Biochemist: The target is Ubiquitin-like domain-containing protein: MFEEDEFDEDLEDVAEKTPSISAKTPIPPPVVKGKKINLFFMSTIGPGEKKEKLGINTGNRVGDIKTTVGNLFGLNSPDFHLSYGGVTMDEANPLQDYDVGDGDTVLLIPASTAG

The starting binder is: SNPSKSDDELLDKQINIAFDIVDDIFEENGDDPDIDYDKARETAYKRLRKKGVPPEALEKQFIVIFNLNKAIYAAARS

Structure prediction before any mutation:
């Protein structure tokens, strides 16, 4: 029981200061809307290569682009990935992280359905 | 000697017109939580026609432009 424990610590003991000054959530970078560019999306899946020229804002997330473009190509999002310059793009990133430019080509490549 | 620049340049111009129209529509709706996406889509089609862009020529491009702006608009509001 009982007692007494020392809770406390003397109390001049500094409570851990929260370092809330600069570490809460990082201030997002200045709002950059991205650029409006025209990209070729070329499917390597299915019969016949399909290629469409689409207007894309590079500030959009790759995952959102993938879903919307996939619906256009008749593909389900889990069945393919977007690739630029030989690199499969991470769906959590905005397209602008990959330095795509106006007139470039993005490939729709098969994904492993086994997960 | 007229170099035939071709349908690619026309398509680029039409895509950019569609992009601007869709951007304007979502900006005009601001942060309205009750935006009617079907009506917004119809408004975009009307504006495309007024600019001389047949929406049928851009059906695929318009779908992508509109749906990506819709996704950003919806995410900013949730």
């Amino acid at each position: 029981m009982f007692e007494e424990d020392e809770f406390d610590e003397d109390l001049e003991d500094v409570a851990e200061k929260t370092p809330s000054i600069s570490a809460k959530t990082p201030i997002p970078p200045p709002v950059v809307k991205g650029k409006k560019i025209n990209l070729f999306f070329m499917s390597t899946i299915g019969p016949g290569e399909k290629k469409e020229k689409l207007g894309i804002n590079t500030g959009n997330r790759v995952g959102d682009i993938k879903t919307t473009v996939g619906n256009l190509f008749g593909l389900n999002s889990p069945d393919f990935h977007l690739s630029y310059g030989g690199v499969t793009m991470d769906e959590a990133n905005p397209l602008q992280d990959y330095d795509v430019g106006d007139g470039d080509t993005v490939l729709l490549i098969p994904a492993s359905t086994a997960g | 000697s007229n170099p035939s620049k071709s349908d690619d340049e026309l398509l680029d111009k039409q895509i950019n017109i569609a992009f601007d129209i869709v951007d304007d529509i979502f900006e005009e709706n601001g942060d309205d939580p009750d935006i009617d996406y079907d009506k917004a889509r119809e408004t975009a089609y009307k504006r495309l026609r007024k600019k001389g862009v047949p929406p049928e020529a851009l059906e695929k491009q318009f779908i992508v432009i509109f749906n990506l702006n819709k996704a950003i608009y919806a995410a900013a509001r949730s």

Structural biologist: Every structure and binding outcome here is computed, and none is measured.

Biochemist: The first trial is Phe19→Tyr in the binder's first helix, where the ring lies against target Lys36, Gly55, Ile56 and Asn57. Is tighter binding predicted?

Structural biologist: No, it is essentially unchanged. Tyrosine keeps target Lys36 and hydrogen-bonds to Asn57, perhaps offsetting lost packing. The starting sequence remains the working design.

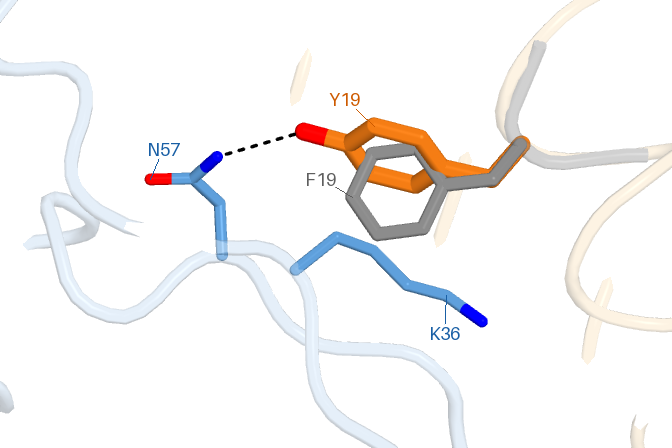
Phe19→Tyr beside target Lys36 and Asn57, with the old side chain gray, the new one orange and target residues blue. Dashes in these pictures mark polar contacts in a single prediction; a bond that most other predictions lack is treated as absent in the text.

Biochemist: How would you categorise Ile63→Lys in the third helix, where isoleucine grazes target Thr68?

Structural biologist: Affinity-neutral in the prediction, and not kept. Lysine finds no lasting partner, suggesting a peripheral position.

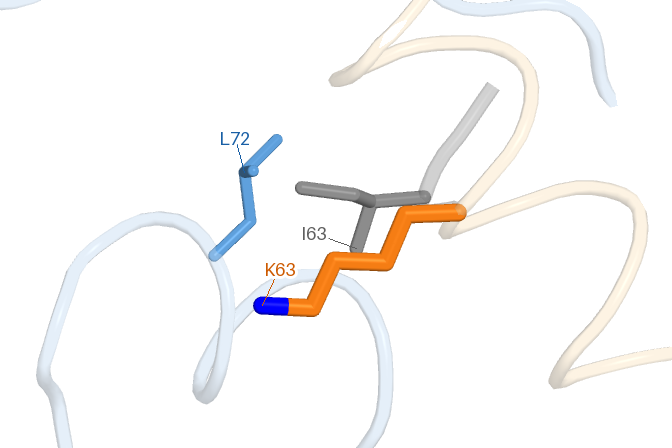
Ile63→Lys near target Leu72.

Biochemist: Binder Gln61 hydrogen-bonds to the backbone of target Lys53 and rests on Leu54. Does Gln61→Gly impair binding?

Structural biologist: Yes, predicted binding is impaired, so glutamine stays. Glycine only brushes target Leu54 and Leu72, and the binder shifts. Removing the side chain probably removes an anchor to that strand.

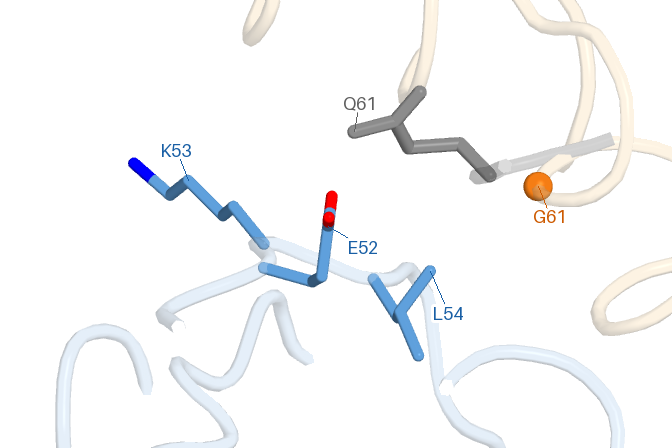
Gln61→Gly with target Glu52, Lys53 and Leu54.

Biochemist: Estimate the effect of Phe19→Leu together with Asp20→Glu. The ring covers target Lys36 and Gly55 through Asn57, and the aspartate salt-bridges Lys36.

Structural biologist: The pair is expected to maintain binding, and neither is adopted. Leucine reaches only target Lys36 and Gly55, and glutamate touches Lys36 without the bridge. New contacts, including a hydrogen bond from binder Asn16 to target Asn38, may compensate.

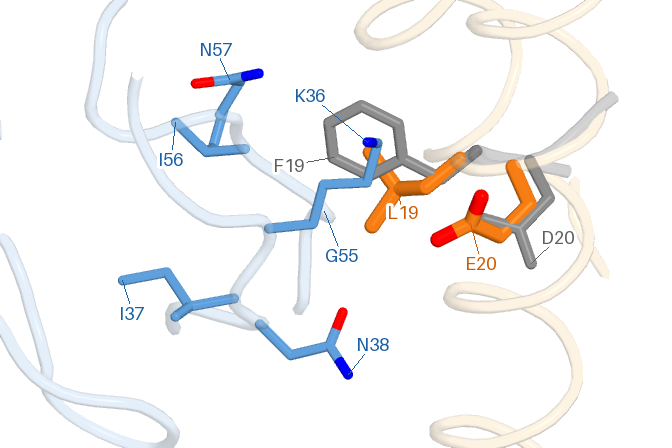
Phe19→Leu and Asp20→Glu with target Lys36 through Asn38 and Gly55 through Asn57.

Biochemist: Leu68, in the binder's third helix, nestles among target Asn60, Asp64, Ile65 and Thr68. Which way does affinity move with Leu68→Asn?

Structural biologist: Computed affinity stays put, and leucine remains. Asparagine contacts just target Thr68, but a hydrogen bond there may repay the lost packing.

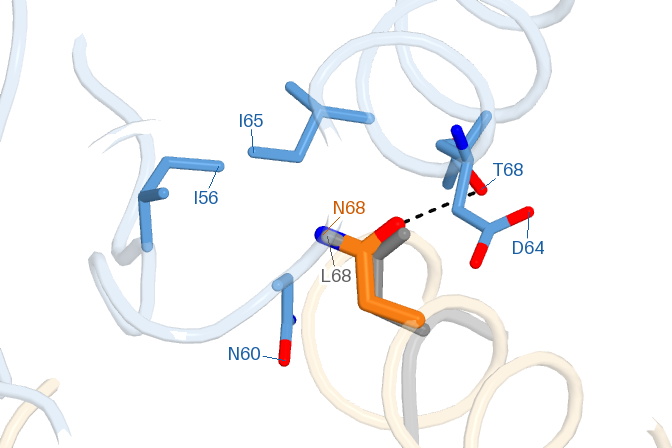
Leu68→Asn among target Asn60, Asp64, Ile65 and Thr68.

Biochemist: This trial combines Asp8→Glu in the first helix with Ile72→Phe in the third. The old residues skim target Lys53 and Asn60, respectively. Does it bind more tightly?

Structural biologist: Yes, tighter binding is predicted, and both enter the working design. The longer glutamate salt-bridges target Lys53, while phenylalanine lies against the target's Val31, Val32 and Lys33 loop. Binder Ala71 and Tyr73 also gain contacts. Better charge pairing and more buried surface could each help, but their effects cannot be separated.

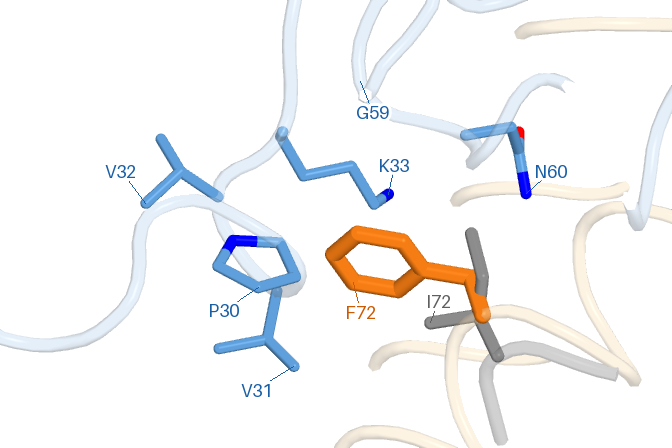
Ile72→Phe with target Pro30 through Lys33, Gly59 and Asn60.

Biochemist: Binder Lys60 salt-bridges target Glu52 and leans on Leu72. Is binding impaired by Lys60→Trp?

Structural biologist: Yes, according to the prediction, so lysine stays. Tryptophan retains only target Leu72, and its bulk apparently cannot replace the charge pair.

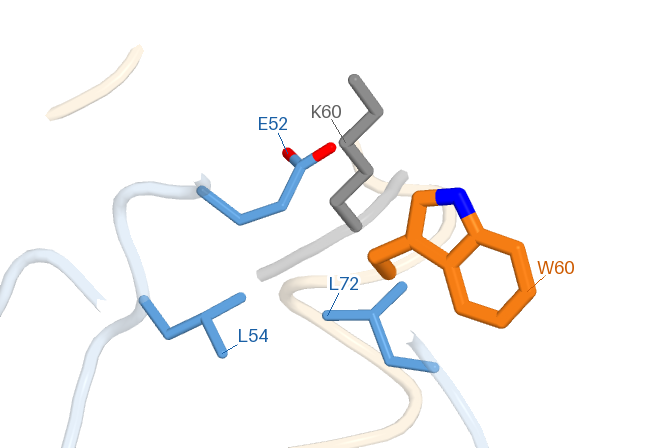
Lys60→Trp with target Glu52, Leu54 and Leu72.

Biochemist: What is your estimate for Glu27→Arg with Gln61→Arg? The glutamate hardly reaches target Lys33, while the glutamine holds the Lys53 backbone and Leu54.

Structural biologist: A large predicted impairment, and both are dropped. Binder Arg27 grazes target Ile27, and binder Arg61 trades the backbone bond for a salt bridge to target Glu52. The binder shifts, separating its Asp23 from target Lys36. Losing the glutamine anchor would fit the glycine result, though either replacement could contribute.

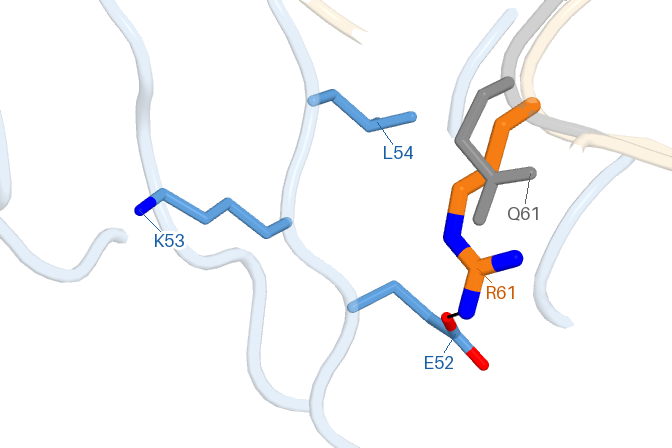
Gln61→Arg with target Glu52, Lys53 and Leu54.

Biochemist: Where does affinity go with Phe19→Met, replacing the ring over target Lys36, Gly55, Ile56 and Asn57?

Structural biologist: Upward in the model, so methionine joins the working design. It keeps all those contacts except Asn57, and binder Phe72 gains target Gly59. A flexible, unbranched chain may settle onto these strands better than a ring or leucine, although tyrosine and leucine were tried in an earlier design.

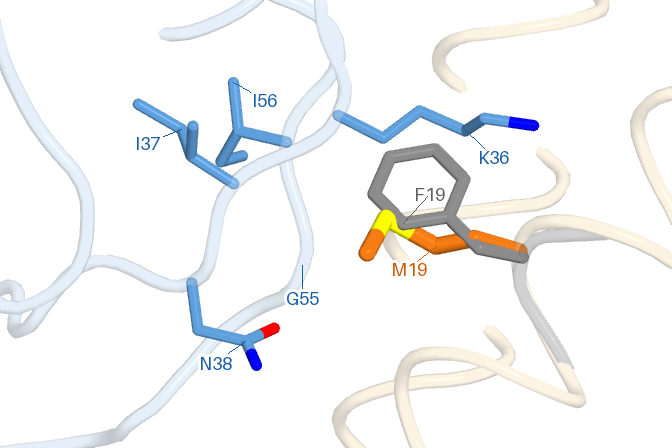
Phe19→Met with target Lys36 through Asn38, Gly55 and Ile56.

Biochemist: Lys70, in the binder's third helix, has no stable target partner. Does Lys70→Arg tighten binding?

Structural biologist: No, modelled binding is about the same, and lysine stays. Arginine also finds no partner, which probably explains it.

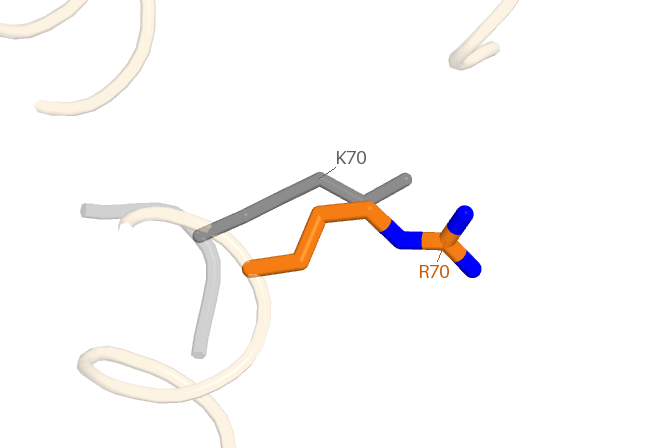
Lys70→Arg, with no target residue close enough to draw.

Biochemist: Binder Val64 sits against target Leu54 and Thr68. How do you classify Val64→Tyr?

Structural biologist: Strongly affinity-reducing by prediction, so it is discarded. Tyrosine adds packing and a backbone hydrogen bond at target Leu72, but binder Lys60 loses its packing against target Glu52. The ring may be too large for this spot, disturbing its neighbours despite the extra contacts.

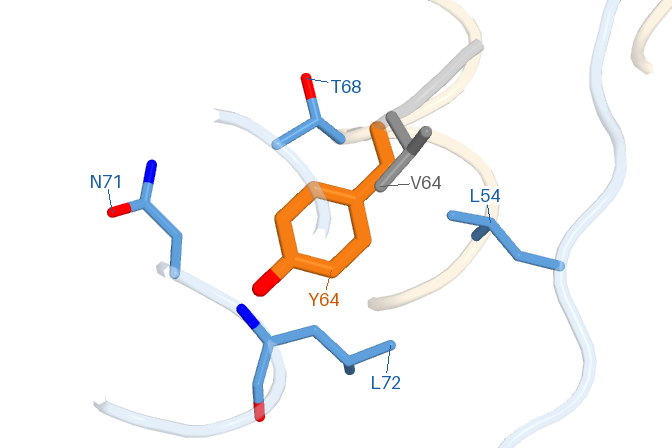
Val64→Tyr with target Leu54, Thr68, Asn71 and Leu72.

Biochemist: Asp36 lies in a binder loop without lasting target contact. Does Asp36→Ser impair binding?

Structural biologist: Not at all; predicted binding is enhanced, and serine is carried forward. It makes no steady contact either, though binder Tyr73 gains a hydrogen bond to target Lys33 and binder Ala76 meets target Val31. The effect may be indirect, as contacts at the replaced position don't explain it.

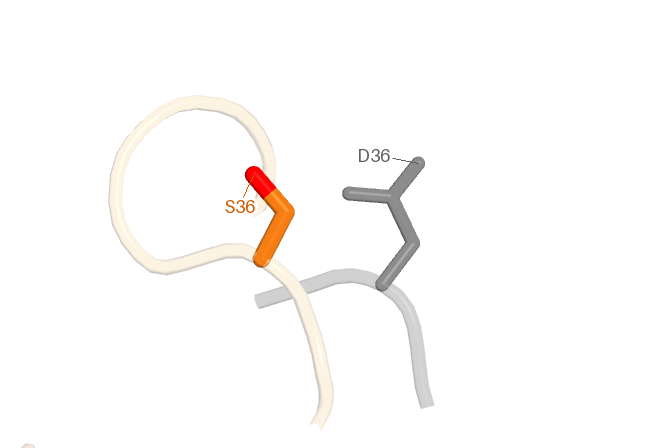
Asp36→Ser, with no target residue within drawing range.

Biochemist: Estimate Asp20→Glu on its own, where aspartate pairs with target Lys36.

Structural biologist: It is expected to maintain binding, and aspartate stays. Glutamate forms the same salt bridge, so either acid seems to serve.

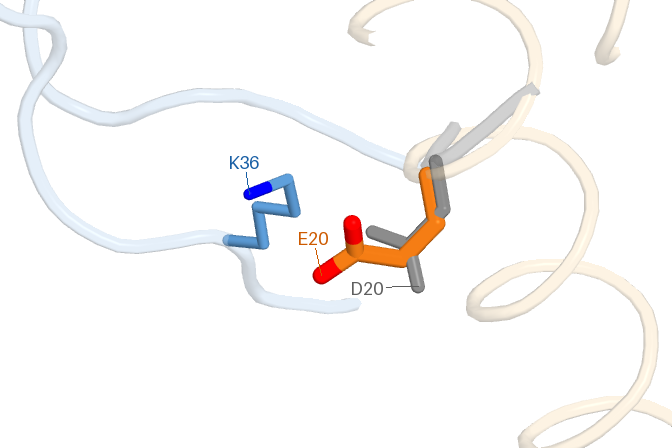
Asp20→Glu beside target Lys36.

Biochemist: Binder Asn67 lightly touches target Thr68. Which direction does affinity take with Asn67→Gln?

Structural biologist: Neither; predicted affinity holds level, and the working design stands. The longer amide still only grazes that threonine, apparently adding nothing useful.

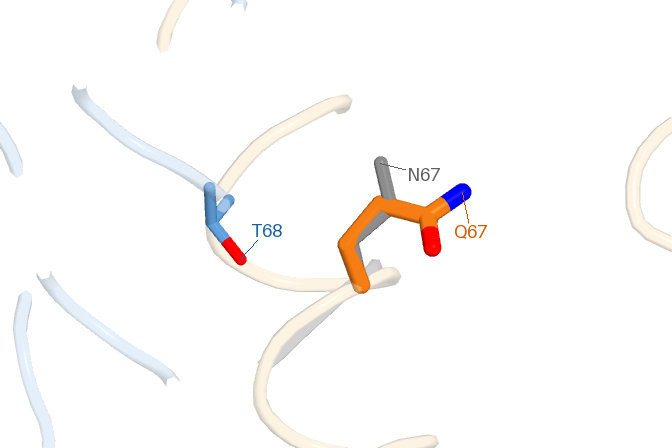
Asn67→Gln beside target Thr68.

Biochemist: Gln61→Met replaces the amide that bonds to the target's Lys53 backbone beside Leu54. Is binding tighter?

Structural biologist: No, it is predicted to be far weaker, so glutamine stays. Methionine scarcely touches either residue. It is similar in size but cannot make the same hydrogen bond, which, with the glycine and arginine trials, points to the amide as what matters.

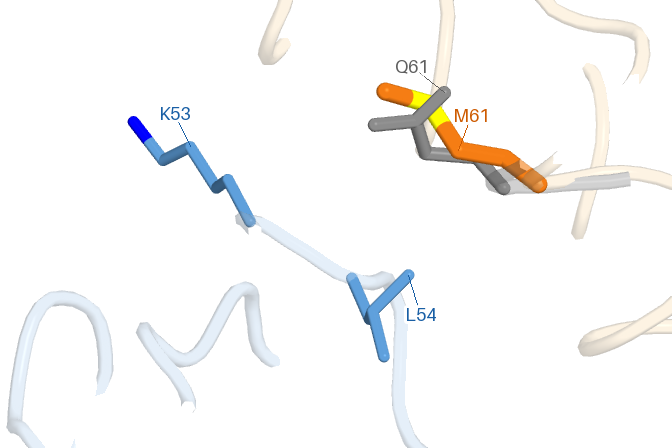
Gln61→Met with target Lys53 and Leu54.

Biochemist: Categorise Ala76→Leu, near the end of the third helix, where alanine meets target Val31.

Structural biologist: Affinity-neutral as computed, and not adopted. Leucine touches the same valine and nothing more, so extra bulk seems merely tolerated.

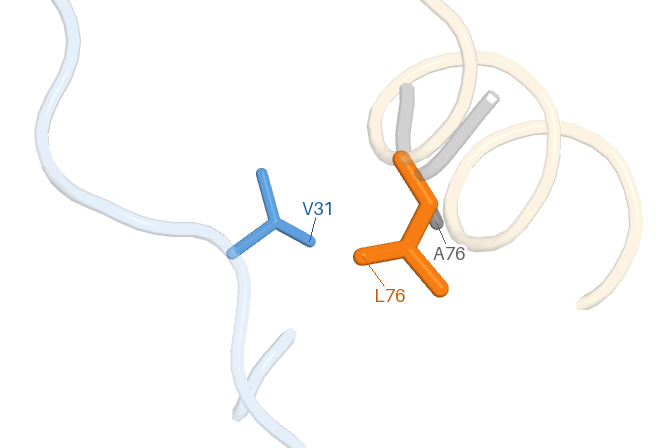
Ala76→Leu beside target Val31.

Biochemist: Asp12, in the binder's first helix, salt-bridges target Lys53 and has a backbone hydrogen bond with Asn38, but lies near the target's negative Asp102. Is binding impaired by Asp12→Leu?

Structural biologist: Yes, severely in the prediction, so aspartate stays. Leucine rests against target Asn38 and Lys53 with neither polar bond. That loss probably outweighs any relief from charge repulsion.

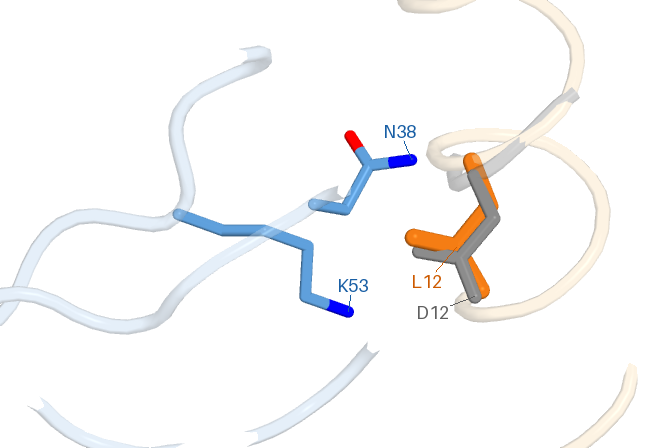
Asp12→Leu with target Asn38 and Lys53.

Biochemist: Which design is best overall?

Structural biologist: The one carrying Asp8→Glu, Phe19→Met, Asp36→Ser and Ile72→Phe. It has a confidently modelled interface and is predicted to bind far better than the start: SNPSKSDEELLDKQINIAMDIVDDIFEENGDDPDISYDKARETAYKRLRKKGVPPEALEKQFIVIFNLNKAFYAAARS

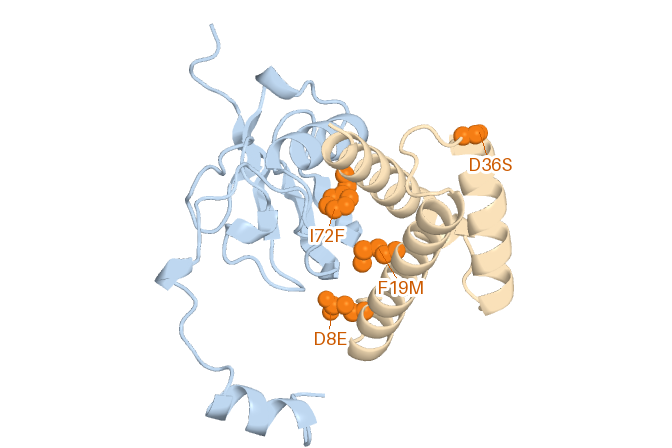
The final complex, with the target pale blue, the binder pale orange and side chains that differ from the start as orange spheres.

Biochemist: What does this target want from a binder?

Structural biologist: The predictions favor two contacting helices. The binder's first helix presents acids to lysines: its Glu8 and Asp12 pair with target Lys53, its Asp20 and Asp23 with target Lys36. Between them, binder Ile15 and a flexible Met19 cover the target's strands.

On the binder's third helix, they favor a positive Lys60 facing target Glu52, Gln61 for its backbone hydrogen bond, and a compact Val64. Binder Leu68 packs broadly, though asparagine does about as well. An aromatic at binder position 72 fits against the target's Val31 loop, with the caveat that its gain is shared with the replacement at position 8. Serine is preferred to aspartate at binder loop position 36, for unclear reasons.

The predictions argue against swapping the charges at binder positions 12 and 60 for hydrophobic side chains, giving up the amide at 61, or putting a large ring at 64, even when it adds contacts.